# Mutating an antibody Fv against ADP-ribosylation/crystallin J1

The target is ADP-ribosylation/crystallin J1, or possibly one domain of it: MSSQPATTTLWRPTGPKELDLVRQSGWHAWPPRLPEQPIFYPVLNEDYAIRIARDWNVKHDGAGFVTRFEVESEFLSRYPVQQVGGRTILELWVPAEELDEFNAHIVGEIRLTHEFSHREAPVPEGEGPVAGEPAAGAPHT

The starting Fv and first template, numbered sequentially along each chain, is: VH: EVQLVESGGGLVKPGGSLKLSCAASGFTFSDSAMSWVRQSPEKRLEWVATISTSGDSSYYPDSVKGRFTISRDNAKNTLYLQMSSLRSDDTAIYYCTRDSEPPLVFLYWGQGTILTVSS VL: DIVVTQSPKFMSTSAGDRVSITCKARQDDLSLINWYQQKPGQSPKLLIYRTSLRHTGVPDRFTGSGSGTDFTLTISSVQSEDVADYFCQQSNPVTSTFGAGTKLELK

Structure prediction before any mutation:
Amino acid sequence: MSSQPATTTLWRPTGPKELDLVRQSGWHAWPPRLPEQPIFYPVLNEDYAIRIARDWNVKHDGAGFVTRFEVESEFLSRYPVQQVGGRTILELWVPAEELDEFNAHIVGEIRLTHEFSHREAPVPEGEGPVAGEPAAGAPHT
Amino acid sequence: EVQLVESGGGLVKPGGSLKLSCAASGFTFSDSAMSWVRQSPEKRLEWVATISTSGDSSYYPDSVKGRFTISRDNAKNTLYLQMSSLRSDDTAIYYCTRDSEPPLVFLYWGQGTILTVSS
Amino acid sequence: DIVVTQSPKFMSTSAGDRVSITCKARQDDLSLINWYQQKPGQSPKLLIYRTSLRHTGVPDRFTGSGSGTDFTLTISSVQSEDVADYFCQQSNPVTSTFGAGTKLELK
């Protein structure tokens, strides 16, 4: 096994505009927050991210996406886990001014794992939820 | 500075129709989902409509579904609520809200416009 | 859907007191609690979102807490400008429901 630093898996539900900026970064970085969005919210539960992307992002943005990425666990220790609802609704609160530093501690690439559209069950839309690393081709469908 | 200014409220008879408007400034309107929230004379708050950033998707609670239509004109920075088949229990102050990203947080509210449905 | 019960309906207190307003909601893993303040003659304003985050400009005396079904807005030292109606909102990805409100008055 690798002797690399321990990492923590995080998820983020997102919309098409933010996902496009992540793609433009080469799948390495989250974009700066909009002026009125002082907090970046990665989550610690894949099902939580899926429900937001499917039910909220589709509703508000026309499409929803779930991403997954790894961050050095020691760096994350500065961010207490926040329970913001039921017991499994867990997230971190990263201040917008700290997001550049947060991005520098992402290990590997941000991966697209799920895609949702207004149809919810898109036949041929993408294979991210089921296949390994399909993210590079998803937006051109 | 975010500003949301509602207009178009008034007195309407039951069964009537009315269209509300909300002029937005101080933020990039096309980047925000928008909602209407109403407050009854008893001070009860109720969410009544949400529209996506592009305007392609809209959502309603059962209480108004089929009677209310939310829309937006991103070129004019304006949000609308078309109401039809109005009932006395639609009497309320109607607020335009700018929504935060998930889940629904009504981040900024306008001053409201008053709809009275009465015979 | 989600039924949100807010208590007390009225609260009469003295300046400087610590007060708490409770919001009880049906347990729902996806639900978040937000709090709004509405001063007399004004529209509602966001105070607390995601259970315990203060919105910009909200004084430190306002704190939100809770989990599961029981959520609390606490004002650690009530000031005269805190006379208002307070509303909790249980929100999930598809719906939003407000409590009936709490009227805070000073003696």
């Amino acid at each position: 096994m690798s002797s690399q630093p321990a990492t923590t898996t995080l998820w983020r539900p997102t919309g098409p505009k933010e996902l496009d900026l992540v793609r433009q970064s080469g799948w390495h970085a989250w974009p700066p927050r909009l002026p009125e969005q002082p907090i970046f919210y990665p989550v610690l539960n894949e099902d939580y991210a899926i429900r937001i992307a499917r039910d909220w992002n589709v509703k508000h943005d026309g499409a929803g996406f779930v991403t997954r990425f790894e961050v050095e666990s020691e760096f994350l220790s500065r961010y207490p886990v926040q329970q913001v609802g039921g017991r499994t609704i867990l997230e971190l609160w990263v201040p917008a001014e700290e997001l550049d530093e947060f991005n520098a501690h992402i290990v590997g690439e941000i991966r697209l794992t799920h895609e949702f559209s207004h149809r919810e069950a898109p036949v041929p839309e993408g294979e991210g939820p089921v296949a390994g690393e399909p993210a590079a081709g998803a937006p051109h469908t | 500075e975010v500003q949301l200014v509602e207009s178009g409220g008034g007195l309407v008879k039951p069964g009537g129709s009315l269209k509300l408007s909300c002029a937005a400034s101080g933020f990039t309107f096309s980047d925000s989902a928008m909602s209407w929230v109403r407050q009854s004379p008893e001070k009860r708050l109720e969410w009544v409509a949400t529209i996506s950033t592009s305007g392609d998707s809209s959502y309603y609670p059962d209480s108004v579904k089929g009677r209310f239509t939310i829309s937006r004109d991103n070129a004019k920075n304006t949000l609308y609520l078309q109401m039809s088949s109005l009932r006395s229990d639609d009497t309320a102050i109607y607020y335009c809200t700018r929504d935060s990203e998930p889940p629904l947080v009504f981040l900024y509210w306008g001053q409201g416009t008053i709809l009275t449905v009465s015979s | 859907d989600i039924v949100v019960t807010q208590s007390p309906k009225f609260m009469s207190t003295s300046a400087g007191d610590r007060v708490s307003i409770t919001c009880k909601a049906r347990q729902d893993d996806l639900s978040l609690i937000n709090w709004y303040q509405q001063k007399p003659g004004q529209s509602p304003k966001l105070l607390i979102y995601r259970t315990s985050l203060r919105h910009t400009g909200v004084p430190d005396r306002f704190t939100g807490s809770g989990s599961g079904t029981d959520f609390t807005l606490t004002i650690s030292s009530v000031q005269s400008e805190d006379v208002a109606d307070y509303f909790c909102q249980q929100s999930n990805p598809v719906t939003s429901t407000f409590g009936a409100g709490t009227k805070l008055e000073l003696k």

All structures and binding outcomes here come from computation, not from experiment.

Design 1. Heavy-chain S52Y replaces a small CDR-H2 serine that lies against H60, in a helix of the target. Following this mutation, predicted binding is reduced, and the template is kept. The variant has no reliable pose, so its contacts are unknown, but a tyrosine ring may be too bulky this close to the histidine.

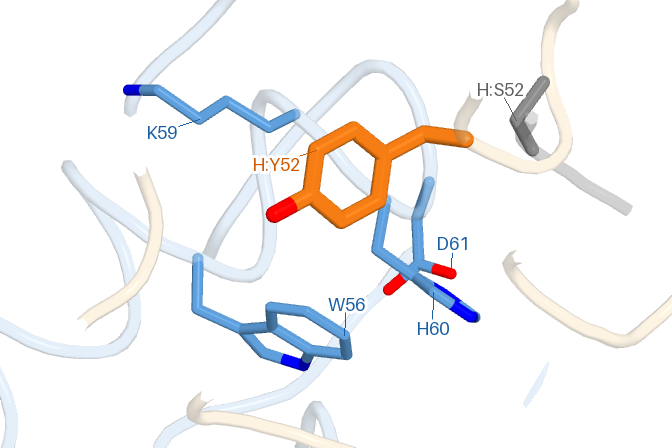
Heavy-chain S52Y is shown with target W56, K59, H60 and D61, with the old side chain gray, the new one orange and the target's residues blue. Only one of the repeated predictions is pictured each time, with dashes for its possible hydrogen bonds; a bond that most other predictions lack is treated as absent in the text.

Design 2. Heavy-chain R98H/S100A/E101Y is combined with light-chain R50Y. In CDR-H3, R98 forms a salt bridge with target E36, S100 grazes target W56, and E101 pairs with target R12 and R33. In CDR-L2, R50 rests on target Y41 and pairs with target E91. As long as these mutations are included, the Fv is expected to underperform the template by a wide margin, and they are dropped. No pose is convincing. Losing so much charge pairing is a plausible cause, although no single mutation can be blamed.

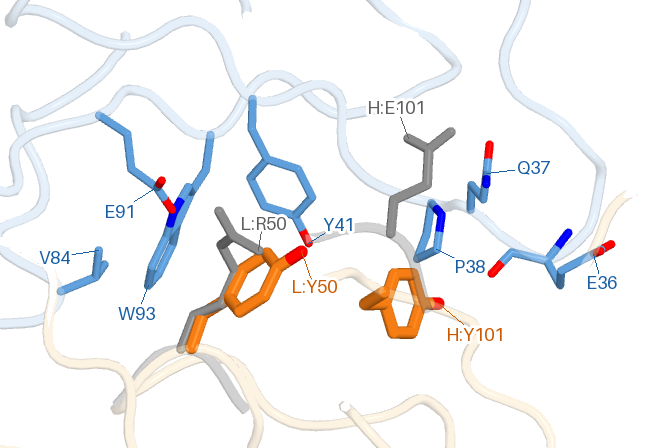
Heavy-chain E101Y and light-chain R50Y are laid onto the earlier design's pose, near target E36, Y41, E91 and W93.

Design 3. Light-chain D29S alters a CDR-L1 aspartate that contacts I89 in a target loop and makes a backbone-to-backbone hydrogen bond with target G86. With serine here, modelled binding comes out weaker, so the template stands. The complex cannot be placed with confidence. Serine could make the same backbone bond, which suggests that the aspartate side chain matters, perhaps through its charge near target R51.

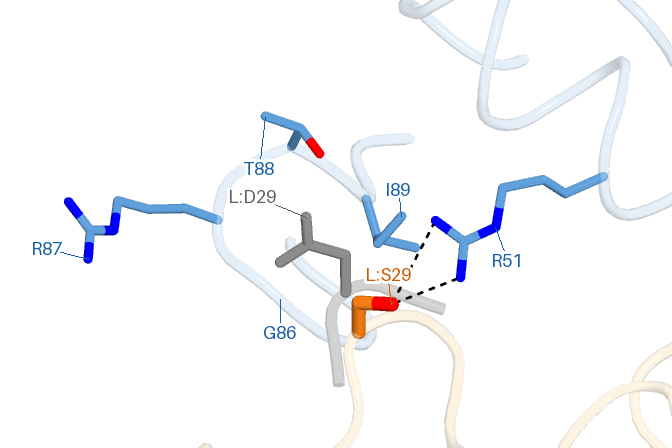
Light-chain D29S is shown with target R51, G86, R87 and I89.

Design 4. Heavy-chain P103G in CDR-H3 accompanies light-chain T51A in CDR-L2. The proline brushes target W56, and the threonine brushes target V84. Following these mutations, predicted binding is essentially unaltered, and neither is adopted. G103 still skims W56, while A51 makes no lasting contact. The pose shifts, parting heavy-chain T50 from target H60 and heavy-chain E101 from target R33. Neither original side chain seems essential.

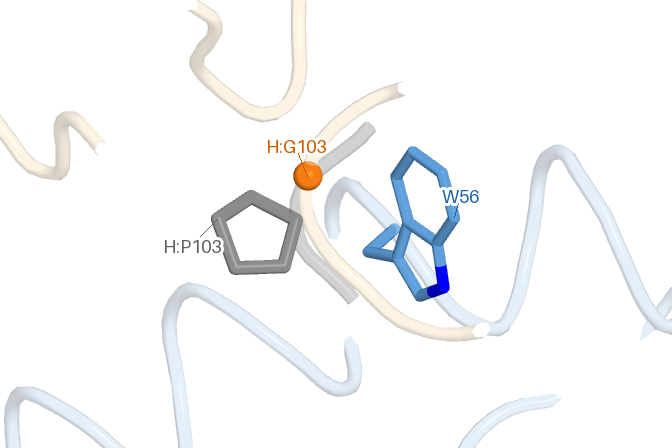
Heavy-chain P103G is shown with target W56.

Design 5. Light-chain L32K replaces a CDR-L1 leucine that sits against target V84. As long as the lysine is present, the Fv is predicted to trail the template, which is retained. No dependable pose emerges. The likely difficulty is the cost of burying a charge against a nonpolar surface that suited leucine.

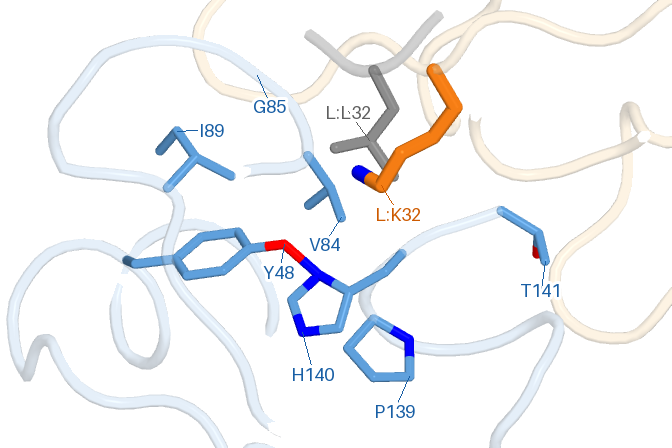
Light-chain L32K is shown with target Y48, V84, G85 and I89.

Design 6. Heavy-chain S100L enlarges the CDR-H3 serine that only grazes target W56. With this mutation, computed binding comes out much stronger, and the design becomes the template. L100 lies against Q37 in a target loop, and light-chain R50 gains a hydrogen bond to target Y48. Leucine probably fills space that serine left empty, since even a polar residue such as glutamine offers methylene groups to pack against.

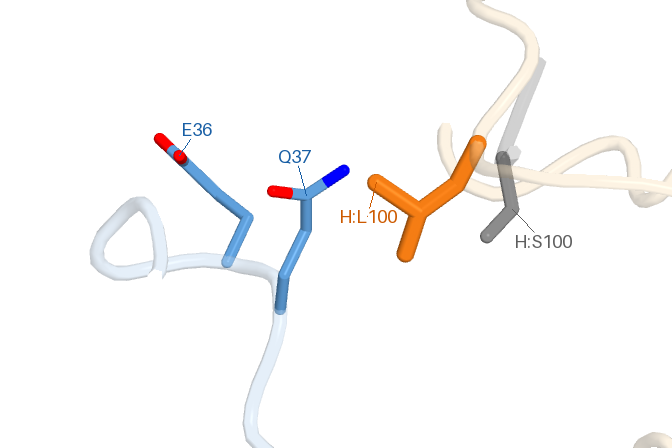
Heavy-chain S100L is shown with target E36 and Q37.

Design 7. Light-chain L32F/N92T changes the leucine beside target V84 and a CDR-L3 asparagine that has no regular contact with the target. Following these mutations, predicted binding is enhanced, and both enter the template. F32 reaches target Y48 and I89 as well as V84, whereas T92 remains out of contact. A larger hydrophobic side chain on this patch is the likelier explanation and fits the lysine result in design 5, but neither mutation is tested alone.

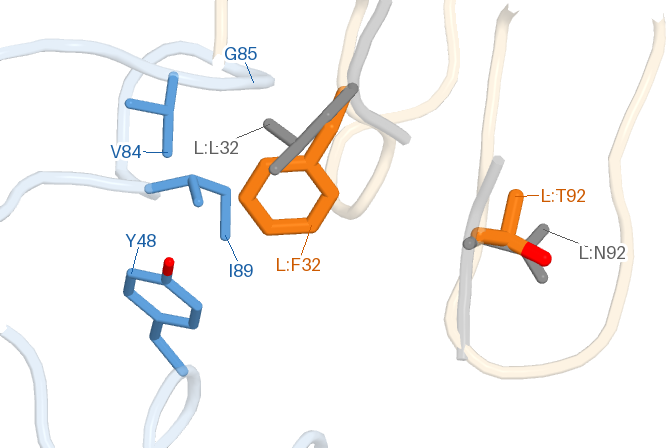
Light-chain L32F/N92T is shown with target Y48, V84, G85 and I89.

Design 8. Heavy-chain S32Y/P103T replaces a CDR-H1 serine with no steady partner and the proline at the edge of target W56. As long as both are included, the Fv is expected to track the template closely, so the template stays. Y32 lightly touches target L34 and E36, and T103 settles against W56. In a shifted pose, heavy-chain E101 hydrogen-bonds to target Y41, while heavy-chain P102 and L107 meet target H60 and E36, respectively. Heavy-chain S52 loses H60, however, and light-chain F32 loses target Y48. The gains and losses appear to cancel.

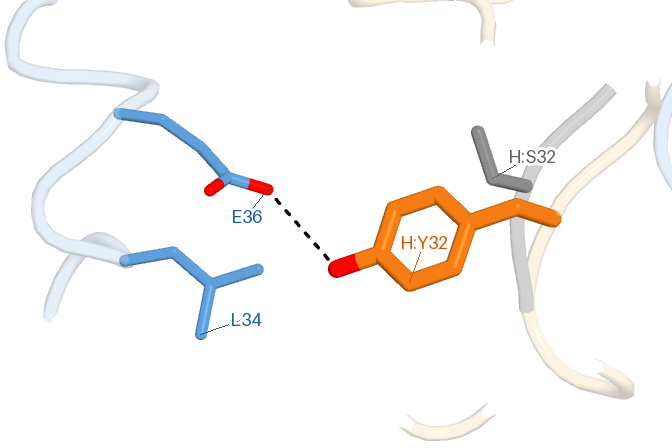
Heavy-chain S32Y is shown with target L34 and E36.

Design 9. Heavy-chain S32Y now replaces the same unengaged serine on its own. With this mutation, modelled binding comes out weaker than for the template, and it is discarded. Y32 contacts target L34 and hydrogen-bonds to target E36, and the heavy chain gains further contacts with target K17, R12 and E36. Yet heavy-chain L100 loses its packing against E36, and light-chain F32 again leaves target Y48. The new contacts may not repay the disturbed packing. Comparison with design 8 suggests that heavy-chain P103T offsets this cost there.

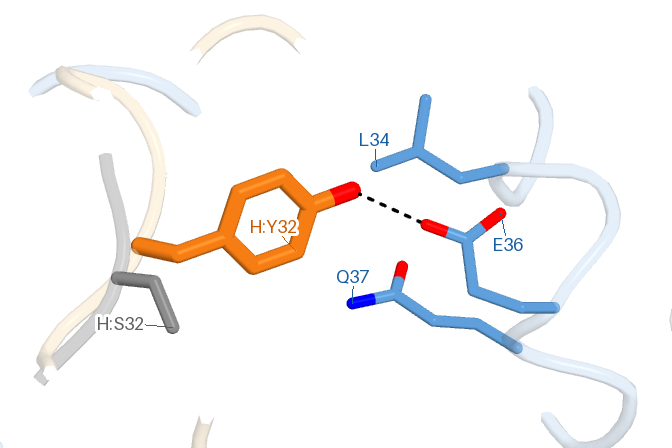
Heavy-chain S32Y is shown with target L34, E36 and Q37.

Design 10. Heavy-chain P103L is paired with light-chain P93G. The first proline only skims target W56, but the second, in CDR-L3, presses against target D55 and W56. Following these mutations, predicted binding is greatly reduced, and the template is unchanged. L103 makes slight contact with target I52 and W56, G93 merely grazes W56, and light-chain F32 loses target Y48. Glycine removes both the packing surface and the rigidity of P93, which probably explains much of the loss, though the leucine may contribute.

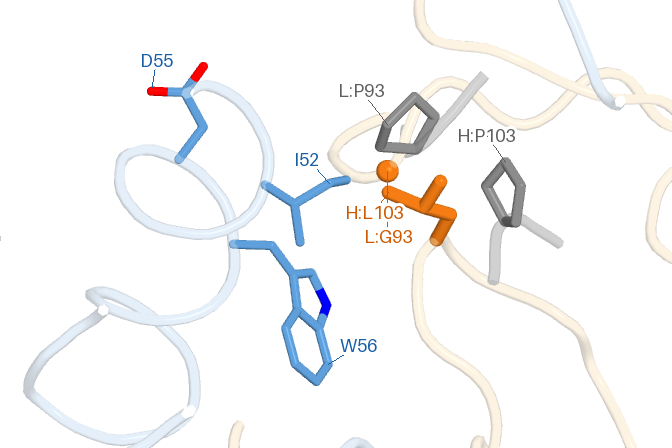
Light-chain P93G and heavy-chain P103L are shown with target I52, D55 and W56.

Design 11. Heavy-chain S57G/L104F is combined with light-chain T51S/P93R. S57 in CDR-H2 hydrogen-bonds to target H118, and L104 in CDR-H3 brushes target W56 and H60. T51 lies at the fringe of target V84, and P93 covers target D55 and W56. As long as this set is included, the Fv is predicted to fall far short of the template, and the set is rejected. The model finds no credible pose. Glycine cannot supply the serine hydroxyl, and arginine or phenylalanine may crowd W56, but these effects cannot be separated.

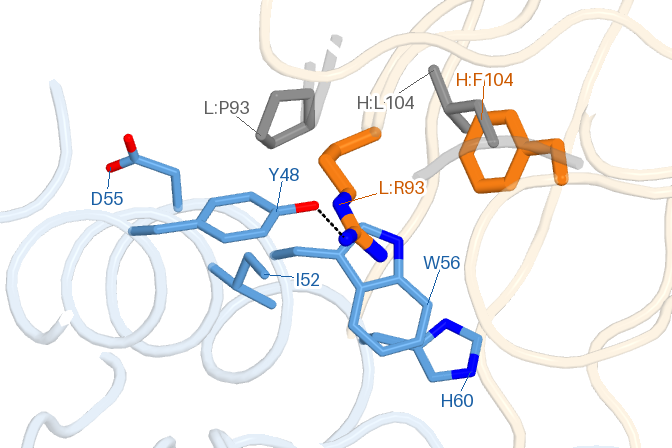
Light-chain P93R and heavy-chain L104F are shown with target I52, D55, W56 and H60.

Design 12. Heavy-chain E101M replaces the CDR-H3 glutamate, which in the current template rests against target Y41. With methionine here, computed binding comes out weaker, so the glutamate stays. M101 lies against target W56 and H60 instead. This packing apparently does not make up for a carboxylate that, in other designs, pairs with target arginines or hydrogen-bonds to Y41.

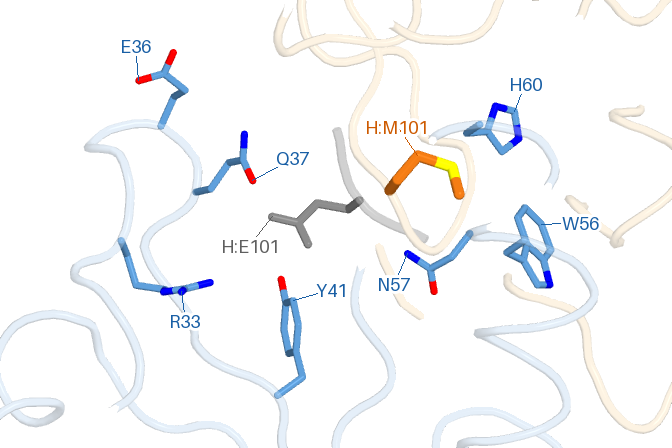
Heavy-chain E101M is shown with target R33, Y41, W56 and H60.

Design 13. Heavy-chain S52R/L100E is joined by light-chain D28N/S31K. S52 contacts target H60, and L100 contacts target E36. In CDR-L1, D28 skims target G86, and S31 skims target V84 and G85. Following these mutations, predicted binding is sharply reduced, and none is kept. The pose is too uncertain to read contacts from. E100 may be repelled by E36, and R52 may be too large, like the tyrosine in design 1, but either light-chain mutation could also play a part.

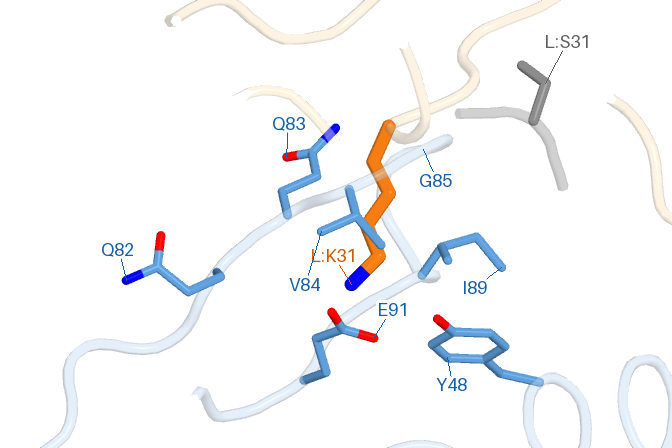
Light-chain S31K is laid onto the earlier design's pose, near target Y48, V84, G85 and E91.

Design 14. Heavy-chain P103T/V105M/L107F, all in CDR-H3, is combined with light-chain T51A. P103, L107 and T51 make only glancing contact with target W56, E36 and V84, respectively, and V105 has no steady partner. As long as these mutations are included, the Fv is expected to outbind the template by a wide margin, and all are adopted. T103 fits against target I52 and W56, F107 lies against E36, M105 brushes target K59, and A51 is out of contact. The pose shifts so that heavy-chain A33 makes a backbone hydrogen bond to target H60 and heavy-chain T53 packs beside it, while heavy-chain S52 moves off. Heavy-chain E101 trades packing against target Y41 for a hydrogen bond, and light-chain F32 leaves target Y48. Firmer CDR-H3 packing probably underlies the gain. Designs 8 and 9 hint that P103T helps, but its share here is unknown.

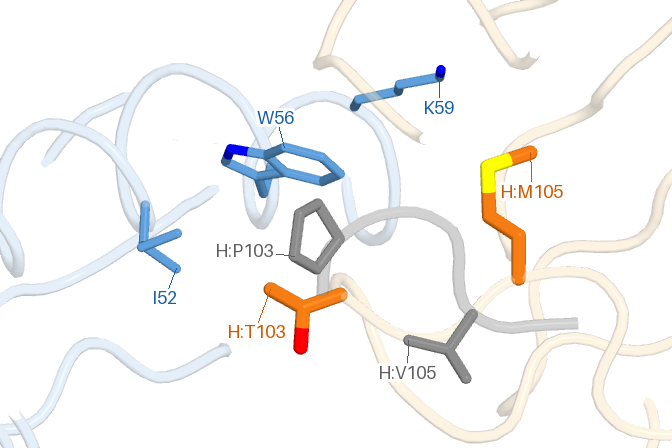
Heavy-chain P103T/V105M is shown with target I52, W56 and K59.

Design 14 is the best overall, with a confidently modelled interface and much stronger predicted binding than the starting Fv. It carries heavy-chain S100L/P103T/V105M/L107F and light-chain L32F/T51A/N92T.

Its sequence is: VH: EVQLVESGGGLVKPGGSLKLSCAASGFTFSDSAMSWVRQSPEKRLEWVATISTSGDSSYYPDSVKGRFTISRDNAKNTLYLQMSSLRSDDTAIYYCTRDLEPTLMFFYWGQGTILTVSS VL: DIVVTQSPKFMSTSAGDRVSITCKARQDDLSFINWYQQKPGQSPKLLIYRASLRHTGVPDRFTGSGSGTDFTLTISSVQSEDVADYFCQQSTPVTSTFGAGTKLELK

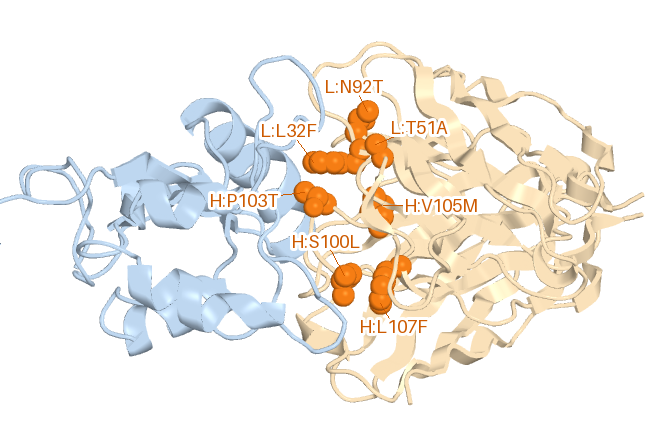
The whole final complex is shown with the target pale blue, the Fv pale orange and the side chains that differ from the start as orange spheres.

Against this target, the predictions favor close packing around the helical residues I52, W56 and H60. Target W56 is surrounded by heavy-chain P102 and T103 and light-chain F32, S91 and P93, while light-chain L30 covers target Y48, R51, I52 and I89. Light-chain position 32 appears to suit a large hydrophobic residue, and position 93 a proline. Target H60 is held by backbone hydrogen bonds from heavy-chain A33 and T53, with a small residue preferred nearby at heavy-chain position 52. Target E36 and Q37 accept nonpolar bulk from heavy-chain L100, with heavy-chain F107 also lying against E36.

Around this core, the predictions favor keeping complementary charges. Heavy-chain D31, R98 and E101 pair with target K17, E36 and R33, respectively, and light-chain D29 and R50 pair with target R51 and E91. They disfavor tyrosine at heavy-chain 52, or on its own at heavy-chain 32, as well as lysine at light-chain 32 and loss of the carboxylate at light-chain 29 or heavy-chain 101. Replacing light-chain P93 or placing an acid at heavy-chain 100 also looks risky, although those mutations appear only in combinations.